Student: What surface does this minibinder cover on its target, a bacterial EcsC family protein?

The target: MQNNTDLDQGKMLQVLNWGYGKALNGVAGMSSASEIAEGYMNGNGTTLDKANSLVRWQCAKAGTSGFVSNLGGLMTMPVGIPANIASVIYVQIRMVVAIAHMGGYDIQDDRVRTLVYVCLVGNNAQQILKQAGVTLGRKVAQRAVNKISGRALIELNKKVGFRLATKFGERGIVNFGKAVPLAGGLVGGSFDYVTTKGVGKAATMIFIE

The starting binder: SLEEVSDFFKTALKILFFILNYFEDKFGGTEDGEKIMKIILKVYFKLLKEAFKTFLKTYFKELFDKLKNQ

Predicted starting complex, target first:
Amino acid sequence: MQNNTDLDQGKMLQVLNWGYGKALNGVAGMSSASEIAEGYMNGNGTTLDKANSLVRWQCAKAGTSGFVSNLGGLMTMPVGIPANIASVIYVQIRMVVAIAHMGGYDIQDDRVRTLVYVCLVGNNAQQILKQAGVTLGRKVAQRAVNKISGRALIELNKKVGFRLATKFGERGIVNFGKAVPLAGGLVGGSFDYVTTKGVGKAATMIFIE
Amino acid sequence: SLEEVSDFFKTALKILFFILNYFEDKFGGTEDGEKIMKIILKVYFKLLKEAFKTFLKTYFKELFDKLKNQ
Repeated sequence: MQNNTDLDQGKMLQVLNWGYGKALNGVAGMSSASEIAEGYMNGNGTTLDKANSLVRWQCAKAGTSGFVSNLGGLMTMPVGIPANIASVIYVQIRMVVAIAHMGGYDIQDDRVRTLVYVCLVGNNAQQILKQAGVTLGRKVAQRAVNKISGRALIELNKKVGFRLATKFGERGIVNFGKAVPLAGGLVGGSFDYVTTKGVGKAATMIFIE
Repeated sequence: SLEEVSDFFKTALKILFFILNYFEDKFGGTEDGEKIMKIILKVYFKLLKEAFKTFLKTYFKELFDKLKNQ
């Protein structure tokens, strides 16, 4: 079975960095984060309206992603992570990166990448920022991001890596092994729908509002 | 059978994931896309409901038949 070191905080950060790269570049069958974001931005309505629409689409995708084991070579995953968990991580990262792009943030910036990972924590995202001494203003948003010190960034990555390793480690134990029963998959998919909604809310609060 | 019910619903949910990608790529962010999403969400939650209901119904039917044949 999986051992306790499969999703430690260091490995979690490696998985997140891998997923971020896939979100920037796109994979077969799914546009890059910036491409999907630009599609939403062409419509009418506020940026928040468009981001909320994107969140609704990604929640449904996250809820079904656990049933897709071989999304056409779309994922060359790091060793030691179950495919269904990698799929959910990818959907959530891509969603948050798209929202950051909608908010005018530089998604190539390492500080923005760390903020994306903070959003994956969900409801506690603001607490983690405060604990690391990070204050984000609403005006000149990228300028506020540029003020995040190297020390604060290291602390954020460490805290995020630990929190997400715990979250996804618990999600991945037993119920999503190689032969996921239908009932377990439906429960896990429902959980993924709900957690993706929370992640989307954190992202809109940080990058849009 | 229970296996047949499971395979049907797993396949249906997998297909729904690809449908979501297709329609989001074409209509995401548009007014028509919001209408399409409402329909897709209705289908999604109906599939979840029917999968749980049918799975449980088939499970207990097979269990009851097993007990009756003792």

Tutor: Its two helices lie across the target helix bearing R56, W57 and K61, and reach hydrophobic loop residues such as the target's F67 and L182. All structures and outcomes here are computed predictions, so experiments might show something different.

Student: The start is our reference, and edits always name binder residues. What about E24R, D25L, E34D and F45Y?

Tutor: On the target, E24 forms a salt bridge with K61 and hydrogen bonds with Y40 and Q58, D25 grazes S31, E34 engages S53 and R56, and F45 touches Y193. This design ranks far lower, with no reliable pose. Placing arginine beside the target's positive K61 is a plausible cause, though not an isolated one.

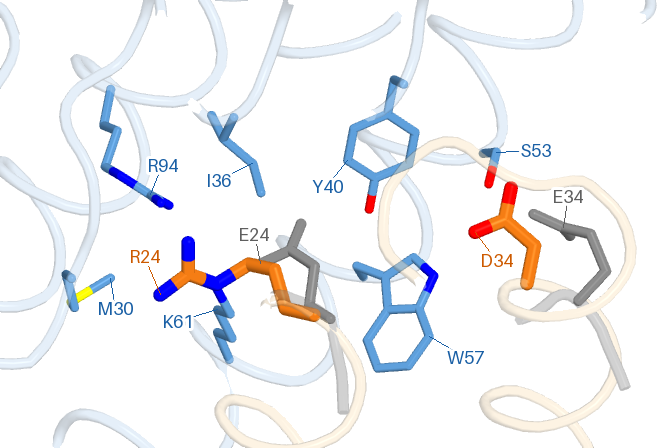
E24R and E34D overlaid on the reference pose near target Y40, S53 and K61, with old side chains gray, new ones orange and target residues blue. Here and below, any dashes link polar atoms that lie close in one sampled model; the text counts only contacts that most of the models share.

Student: And F17E with N21M?

Tutor: F17 nestles among target K61, T64, S65, V68 and L71, while N21 hydrogen-bonds to K61. The pair scores below the reference. Both replacements only skim the target, suggesting a cost from lost aromatic packing, the lost bond, or both.

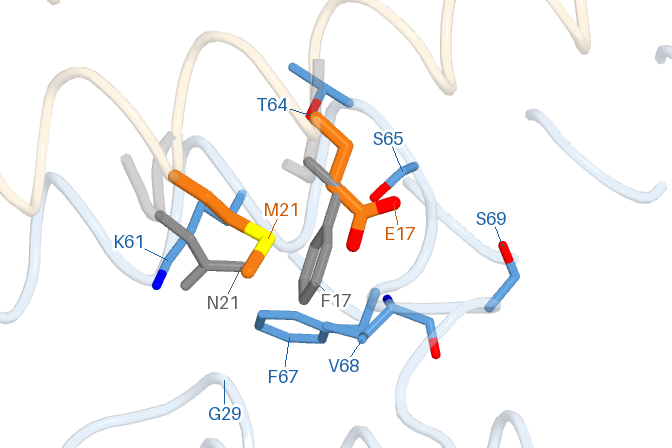
F17E and N21M beside target K61, T64 and V68.

Student: What happens with E24L and F52T?

Tutor: E24 holds its polar network, and F52 rests on target L186 and V187. The design comes out far behind in the prediction and cannot be placed confidently. Leucine cannot reproduce glutamate's bonds, although shrinking F52 may also matter.

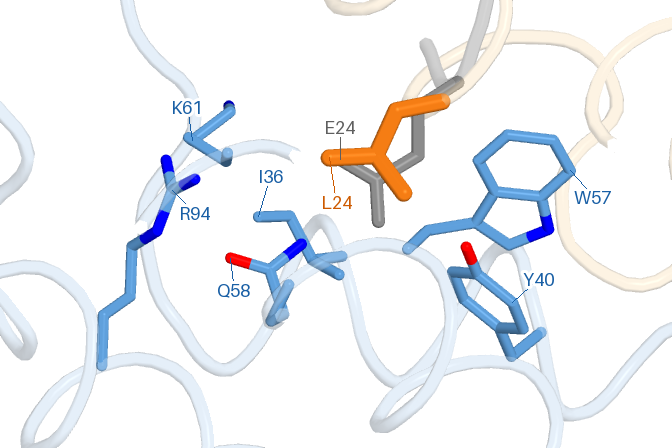
E24L among target Y40, Q58 and K61.

Student: How about L13N and D25E?

Tutor: L13 touches target F67, and D25 hardly reaches S31. This design is predicted to bind better and becomes the reference. N13 hydrogen-bonds to target S65, while E25 bonds to the backbone and side chain of S31 and pairs with R94. Glutamate's extra carbon probably supplies the reach, though either edit could contribute.

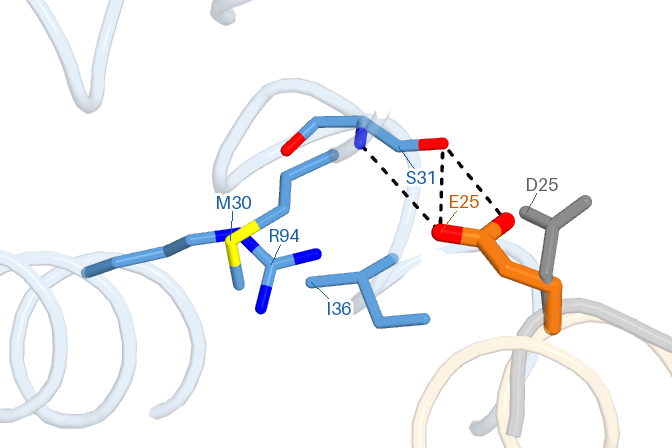
D25E beside target S31 and R94.

Student: What do L16H, L20I, N21W and M37L do?

Tutor: On the target, L16 touches T64, L20 covers W57, A60 and K61, N21 bonds to K61 and the G29 backbone, and M37 meets R56 and W57. The design ranks lower. H16 has no stable contact, I20 loses K61, and W21 trades hydrogen bonds for packing against target M30 and K61. Any of these losses could be responsible.

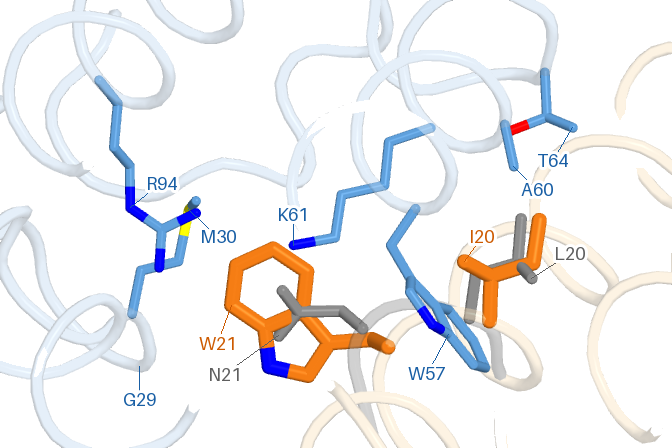
L20I and N21W near target M30, W57 and K61.

Student: And F18Y with L20M?

Tutor: F18 brushes target N70, and L20 spans W57, A60 and K61. The prediction is about level, so the reference stays. Y18 has no lasting contact, and M20 keeps A60 and K61 but loses W57. Both positions seem to tolerate similar side chains, though the contacts do not explain why losing E25's salt bridge to target R94 costs so little here.

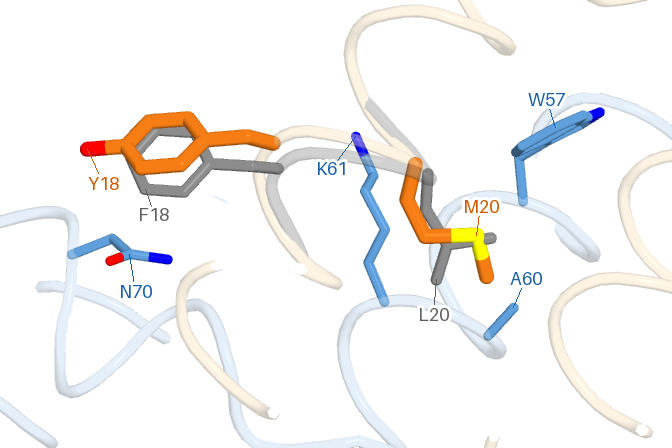
L20M and F18Y near target W57, K61 and N70.

Student: What about F23V, E25T, G28Y and G33V?

Tutor: F23 leans on target W57, and E25 holds S31 and R94. Both glycines graze W57, with G28 also near target G39 and Y40. The design is predicted to bind more weakly. V23 and V33 contact W57, and Y28 lies against G39 and Y40, but T25 scarcely reaches S31. Losing glutamate's bonds may outweigh the added packing.

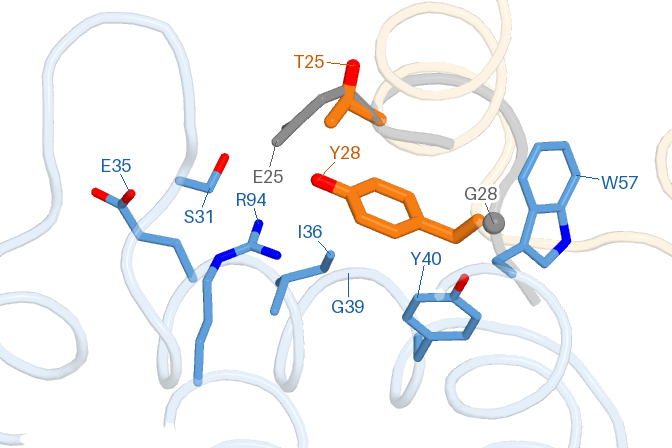
G28Y and E25T near target S31, Y40 and R94.

Student: Suppose the edits are G28I and E34D?

Tutor: G28 skims target G39, Y40 and W57, while E34 bonds to S53 and R56. This scores below the reference. D34 keeps both partners, and I28 meets target I36, G39 and Y40, but binder F23 loses W57. Bulk in the loop may disturb nearby packing.

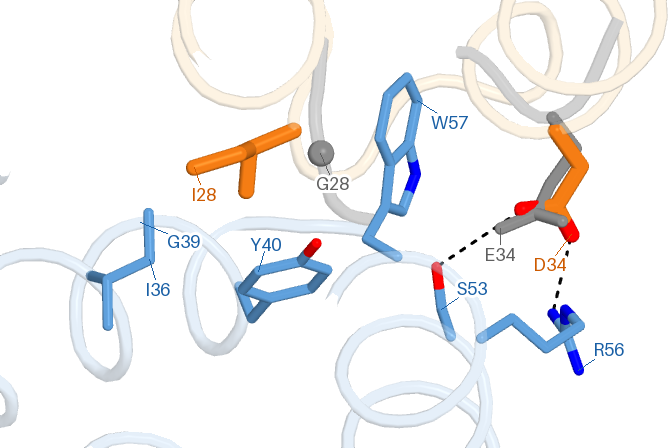
E34D and G28I beside target Y40, S53 and R56.

Student: How do L20Y, N21M, E24V and E25Y fare?

Tutor: L20, N21 and E24 all contact target K61, and E25 holds S31 and R94. The design ranks far lower, without a dependable pose. Removing both acids and the asparagine probably dismantles the polar network.

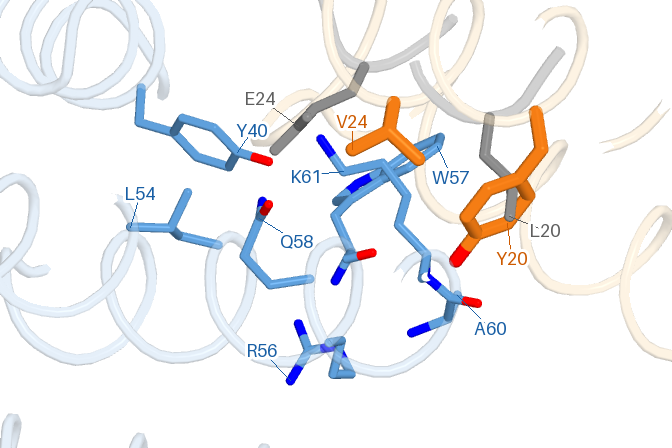
E24V and L20Y overlaid on the reference pose near target Y40, W57 and K61.

Student: And F17L, L20Y, E24Y and G29S?

Tutor: F17 now touches target M30, K61, F67, N70 and L71. L20 and E24 share W57 and K61, and the binder's G29 backbone bonds to target S53. Predicted binding is far worse, and the placement is uncertain. Losing E24 is again a suspect, though tyrosine at 20 might also crowd the site.

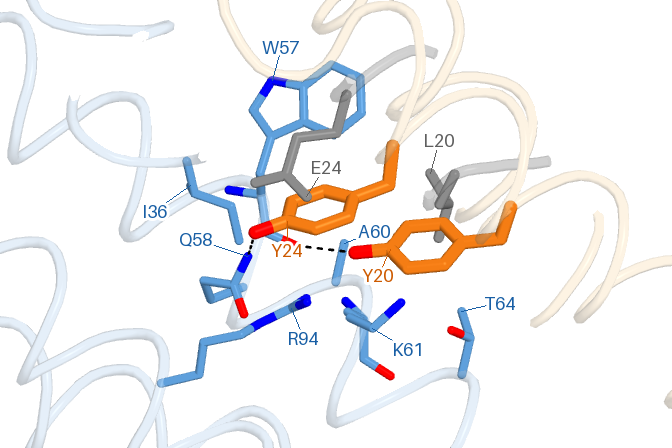
E24Y and L20Y near target W57, Q58 and K61.

Student: What of F17H with E24K?

Tutor: Both original residues contact target K61, one through packing and one through charge. The pair falls far behind in the prediction, leaving no trustworthy contacts. Lysine would likely repel K61, and histidine offers less hydrophobic surface than phenylalanine.

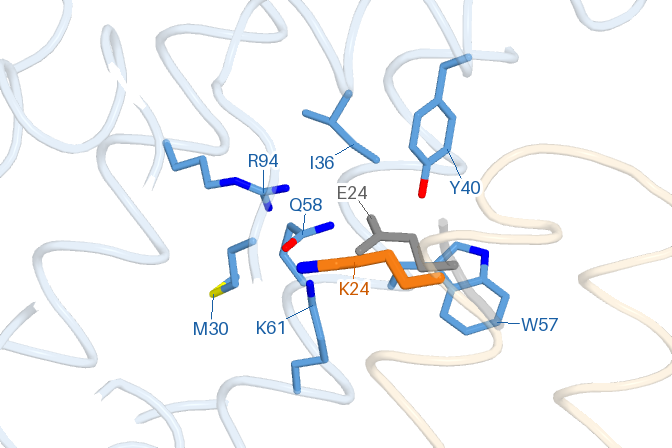
E24K overlaid on the reference pose near target Y40, K61 and R94.

Student: What happens with F18V, G29M, L41I and F52Y?

Tutor: On the target, F18 grazes N70, binder G29 bonds to S53, L41 touches A60, and F52 brushes L182. The design ranks lower. M29 reaches target Y40, G43 and K50, and Y52 covers L182, A183 and L186, yet binder E25 loses its bonds to S31. Replacing the loop glycine may shift the neighboring helix.

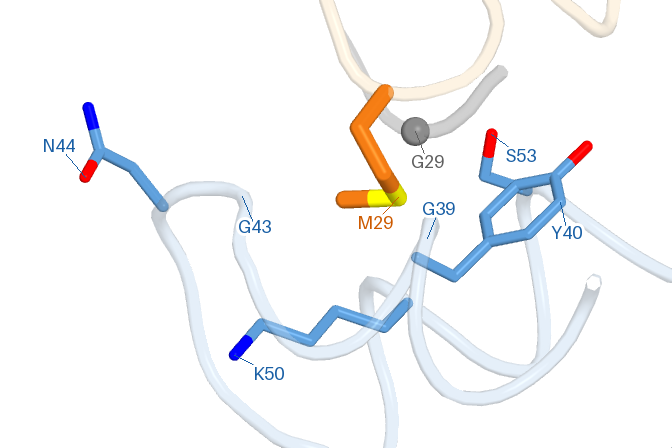
G29M beside target Y40, G43 and K50.

Student: How about L16M, M37F, K38D and L41M?

Tutor: L16 touches target T64, M37 meets R56 and W57, L41 rests on A60, and K38 has no stable partner. This design comes out ahead in the prediction and becomes the reference. Both methionines keep the existing contacts, F37 adds A60, and D38 forms a salt bridge with R56. Better charge matching and fuller packing probably help, but their shares cannot be separated.

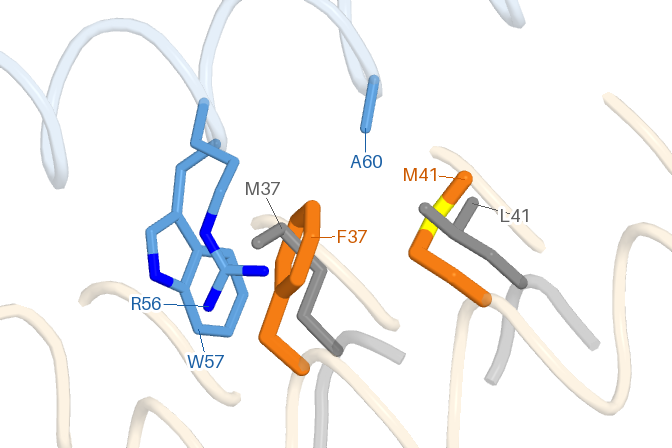
M37F and L41M against target R56, W57 and A60.

Student: And S6D, T30S, E50K and A51I?

Tutor: S6 skims target P181 and L182, A51 grazes L182, and T30 and E50 lack steady contacts. The design is predicted to bind more tightly, so all four edits carry forward. D6 sits against P181 and bonds to the L182 backbone, I51 packs against L182, and binder F9 gains target G185. S30 and K50 remain unengaged, so a closer fit around this target loop is the likelier explanation.

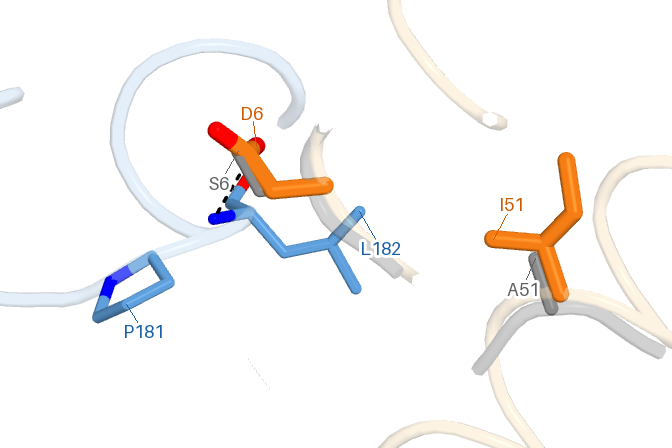
S6D and A51I beside target P181 and L182.

Student: What do K14R, F17V, I40K and F55V do?

Tutor: K14 lightly touches target V68 and N70, as I40 does W57. F17 sits among target M30, K61, N70 and L71, and F55 covers P181 and L182. The design scores far below the reference, with no credible pose. Shrinking two aromatic residues may remove support at separate patches, even with E24 intact.

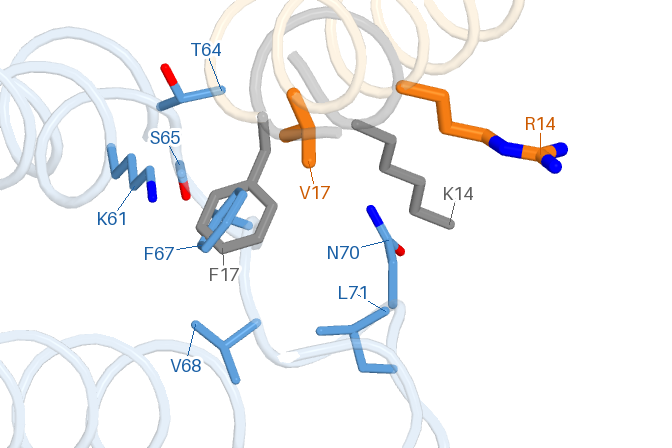
F17V and K14R near target K61, N70 and L71.

Student: What about N13F with L20I?

Tutor: N13 now rests on target T64, and L20 on W57, A60 and K61. Predicted binding is weaker. I20 keeps those partners and F13 reaches target F67 and L186, but binder F9 loses G185 and L186. The new ring may compete with F9, though isoleucine's branching could also cost something.

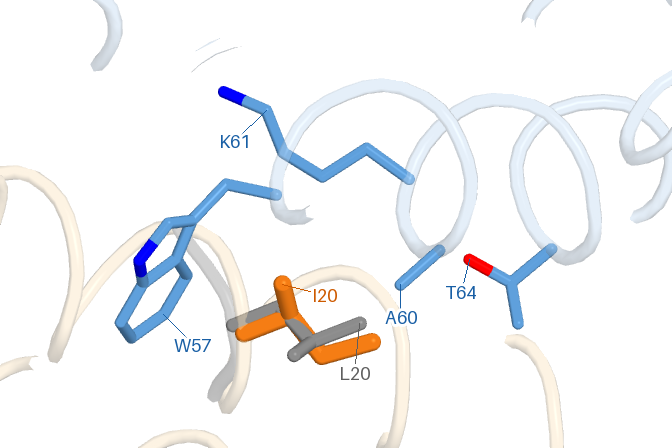
L20I among target W57, A60 and K61.

Student: And D6A, N13F, E25D and F37M?

Tutor: On the target, D6 holds P181 and L182, N13 touches T64, E25 bonds to S31 and R94, and F37 covers R56, W57 and A60. This ranks far lower. F13 adds target F67, but A6 lacks the backbone bond, D25 loses steady contact, and M37 gives up A60. These losses probably add up.

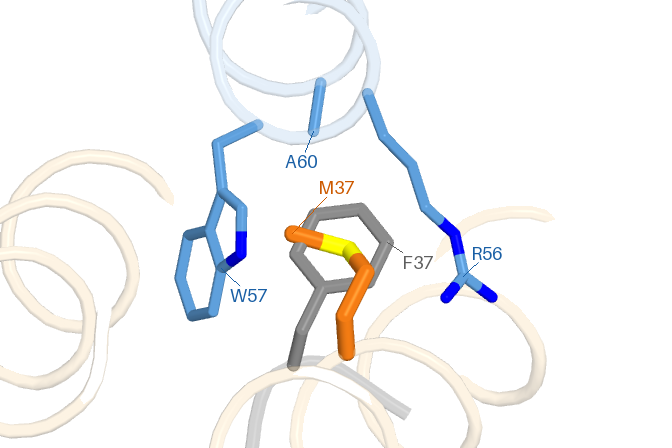
F37M beside target R56, W57 and A60.

Student: How do L2Q, G28W, G33W and E34Q fare?

Tutor: L2 touches target P181, G28 skims G39 and Y40, G33 brushes W57, and E34 bonds to S53 and R56. The design is predicted to bind far worse. Both tryptophans pack around target Y40, but Q2 lets go of P181, and Q34 hydrogen-bonds without a salt bridge. Lost charge, lost packing at the binder's tip, or strain from the bulky rings could each contribute.

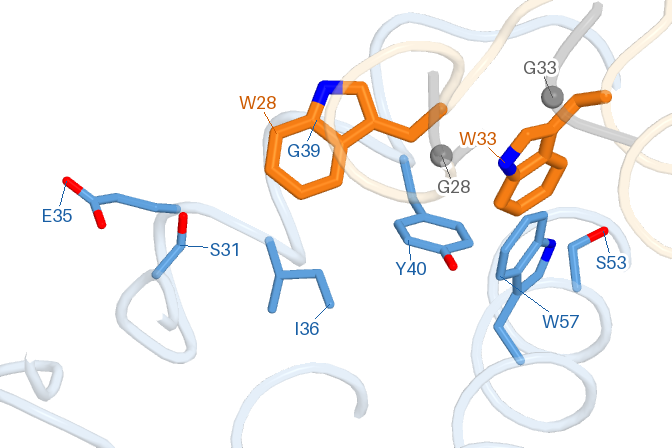
G28W and G33W near target G39, Y40 and W57.

Student: Which design is best overall?

Tutor: The one carrying S6D, L13N, L16M, D25E, T30S, M37F, K38D, L41M, E50K and A51I. It ranks far above the start, with a confidently predicted interface.

Its sequence: SLEEVDDFFKTANKIMFFILNYFEEKFGGSEDGEKIFDIIMKVYFKLLKKIFKTFLKTYFKELFDKLKNQ

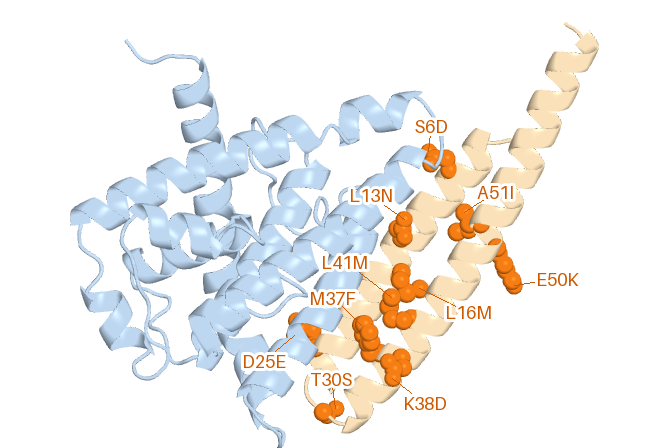
The whole final complex, with the target pale blue, the binder pale orange and side chains that differ from the start as orange spheres.

Student: So what does this target want from a binder?

Tutor: The predictions favor acids facing its positive residues: binder E24 at target K61, E25 at R94 and S31, and E34 and D38 at R56. Every design replacing E24 ranks far lower, although each includes other edits. At 25, glutamate reaches partners that aspartate misses. Binder N21 and D6 add hydrogen bonds to the target's backbone.

Around these, the predictions favor hydrophobic packing: aromatic F17 near target K61 and L71, leucine or methionine at 20 and phenylalanine at 37 over A60, and F9, I51 and F55 around target L182.

They disfavor designs that remove those acids, replace F17, put phenylalanine at 13, or add bulk at binder glycines 28, 29 and 33. Larger side chains at those glycines gain contacts, yet their designs rank lower, so new packing seems useful mainly when the existing interface survives.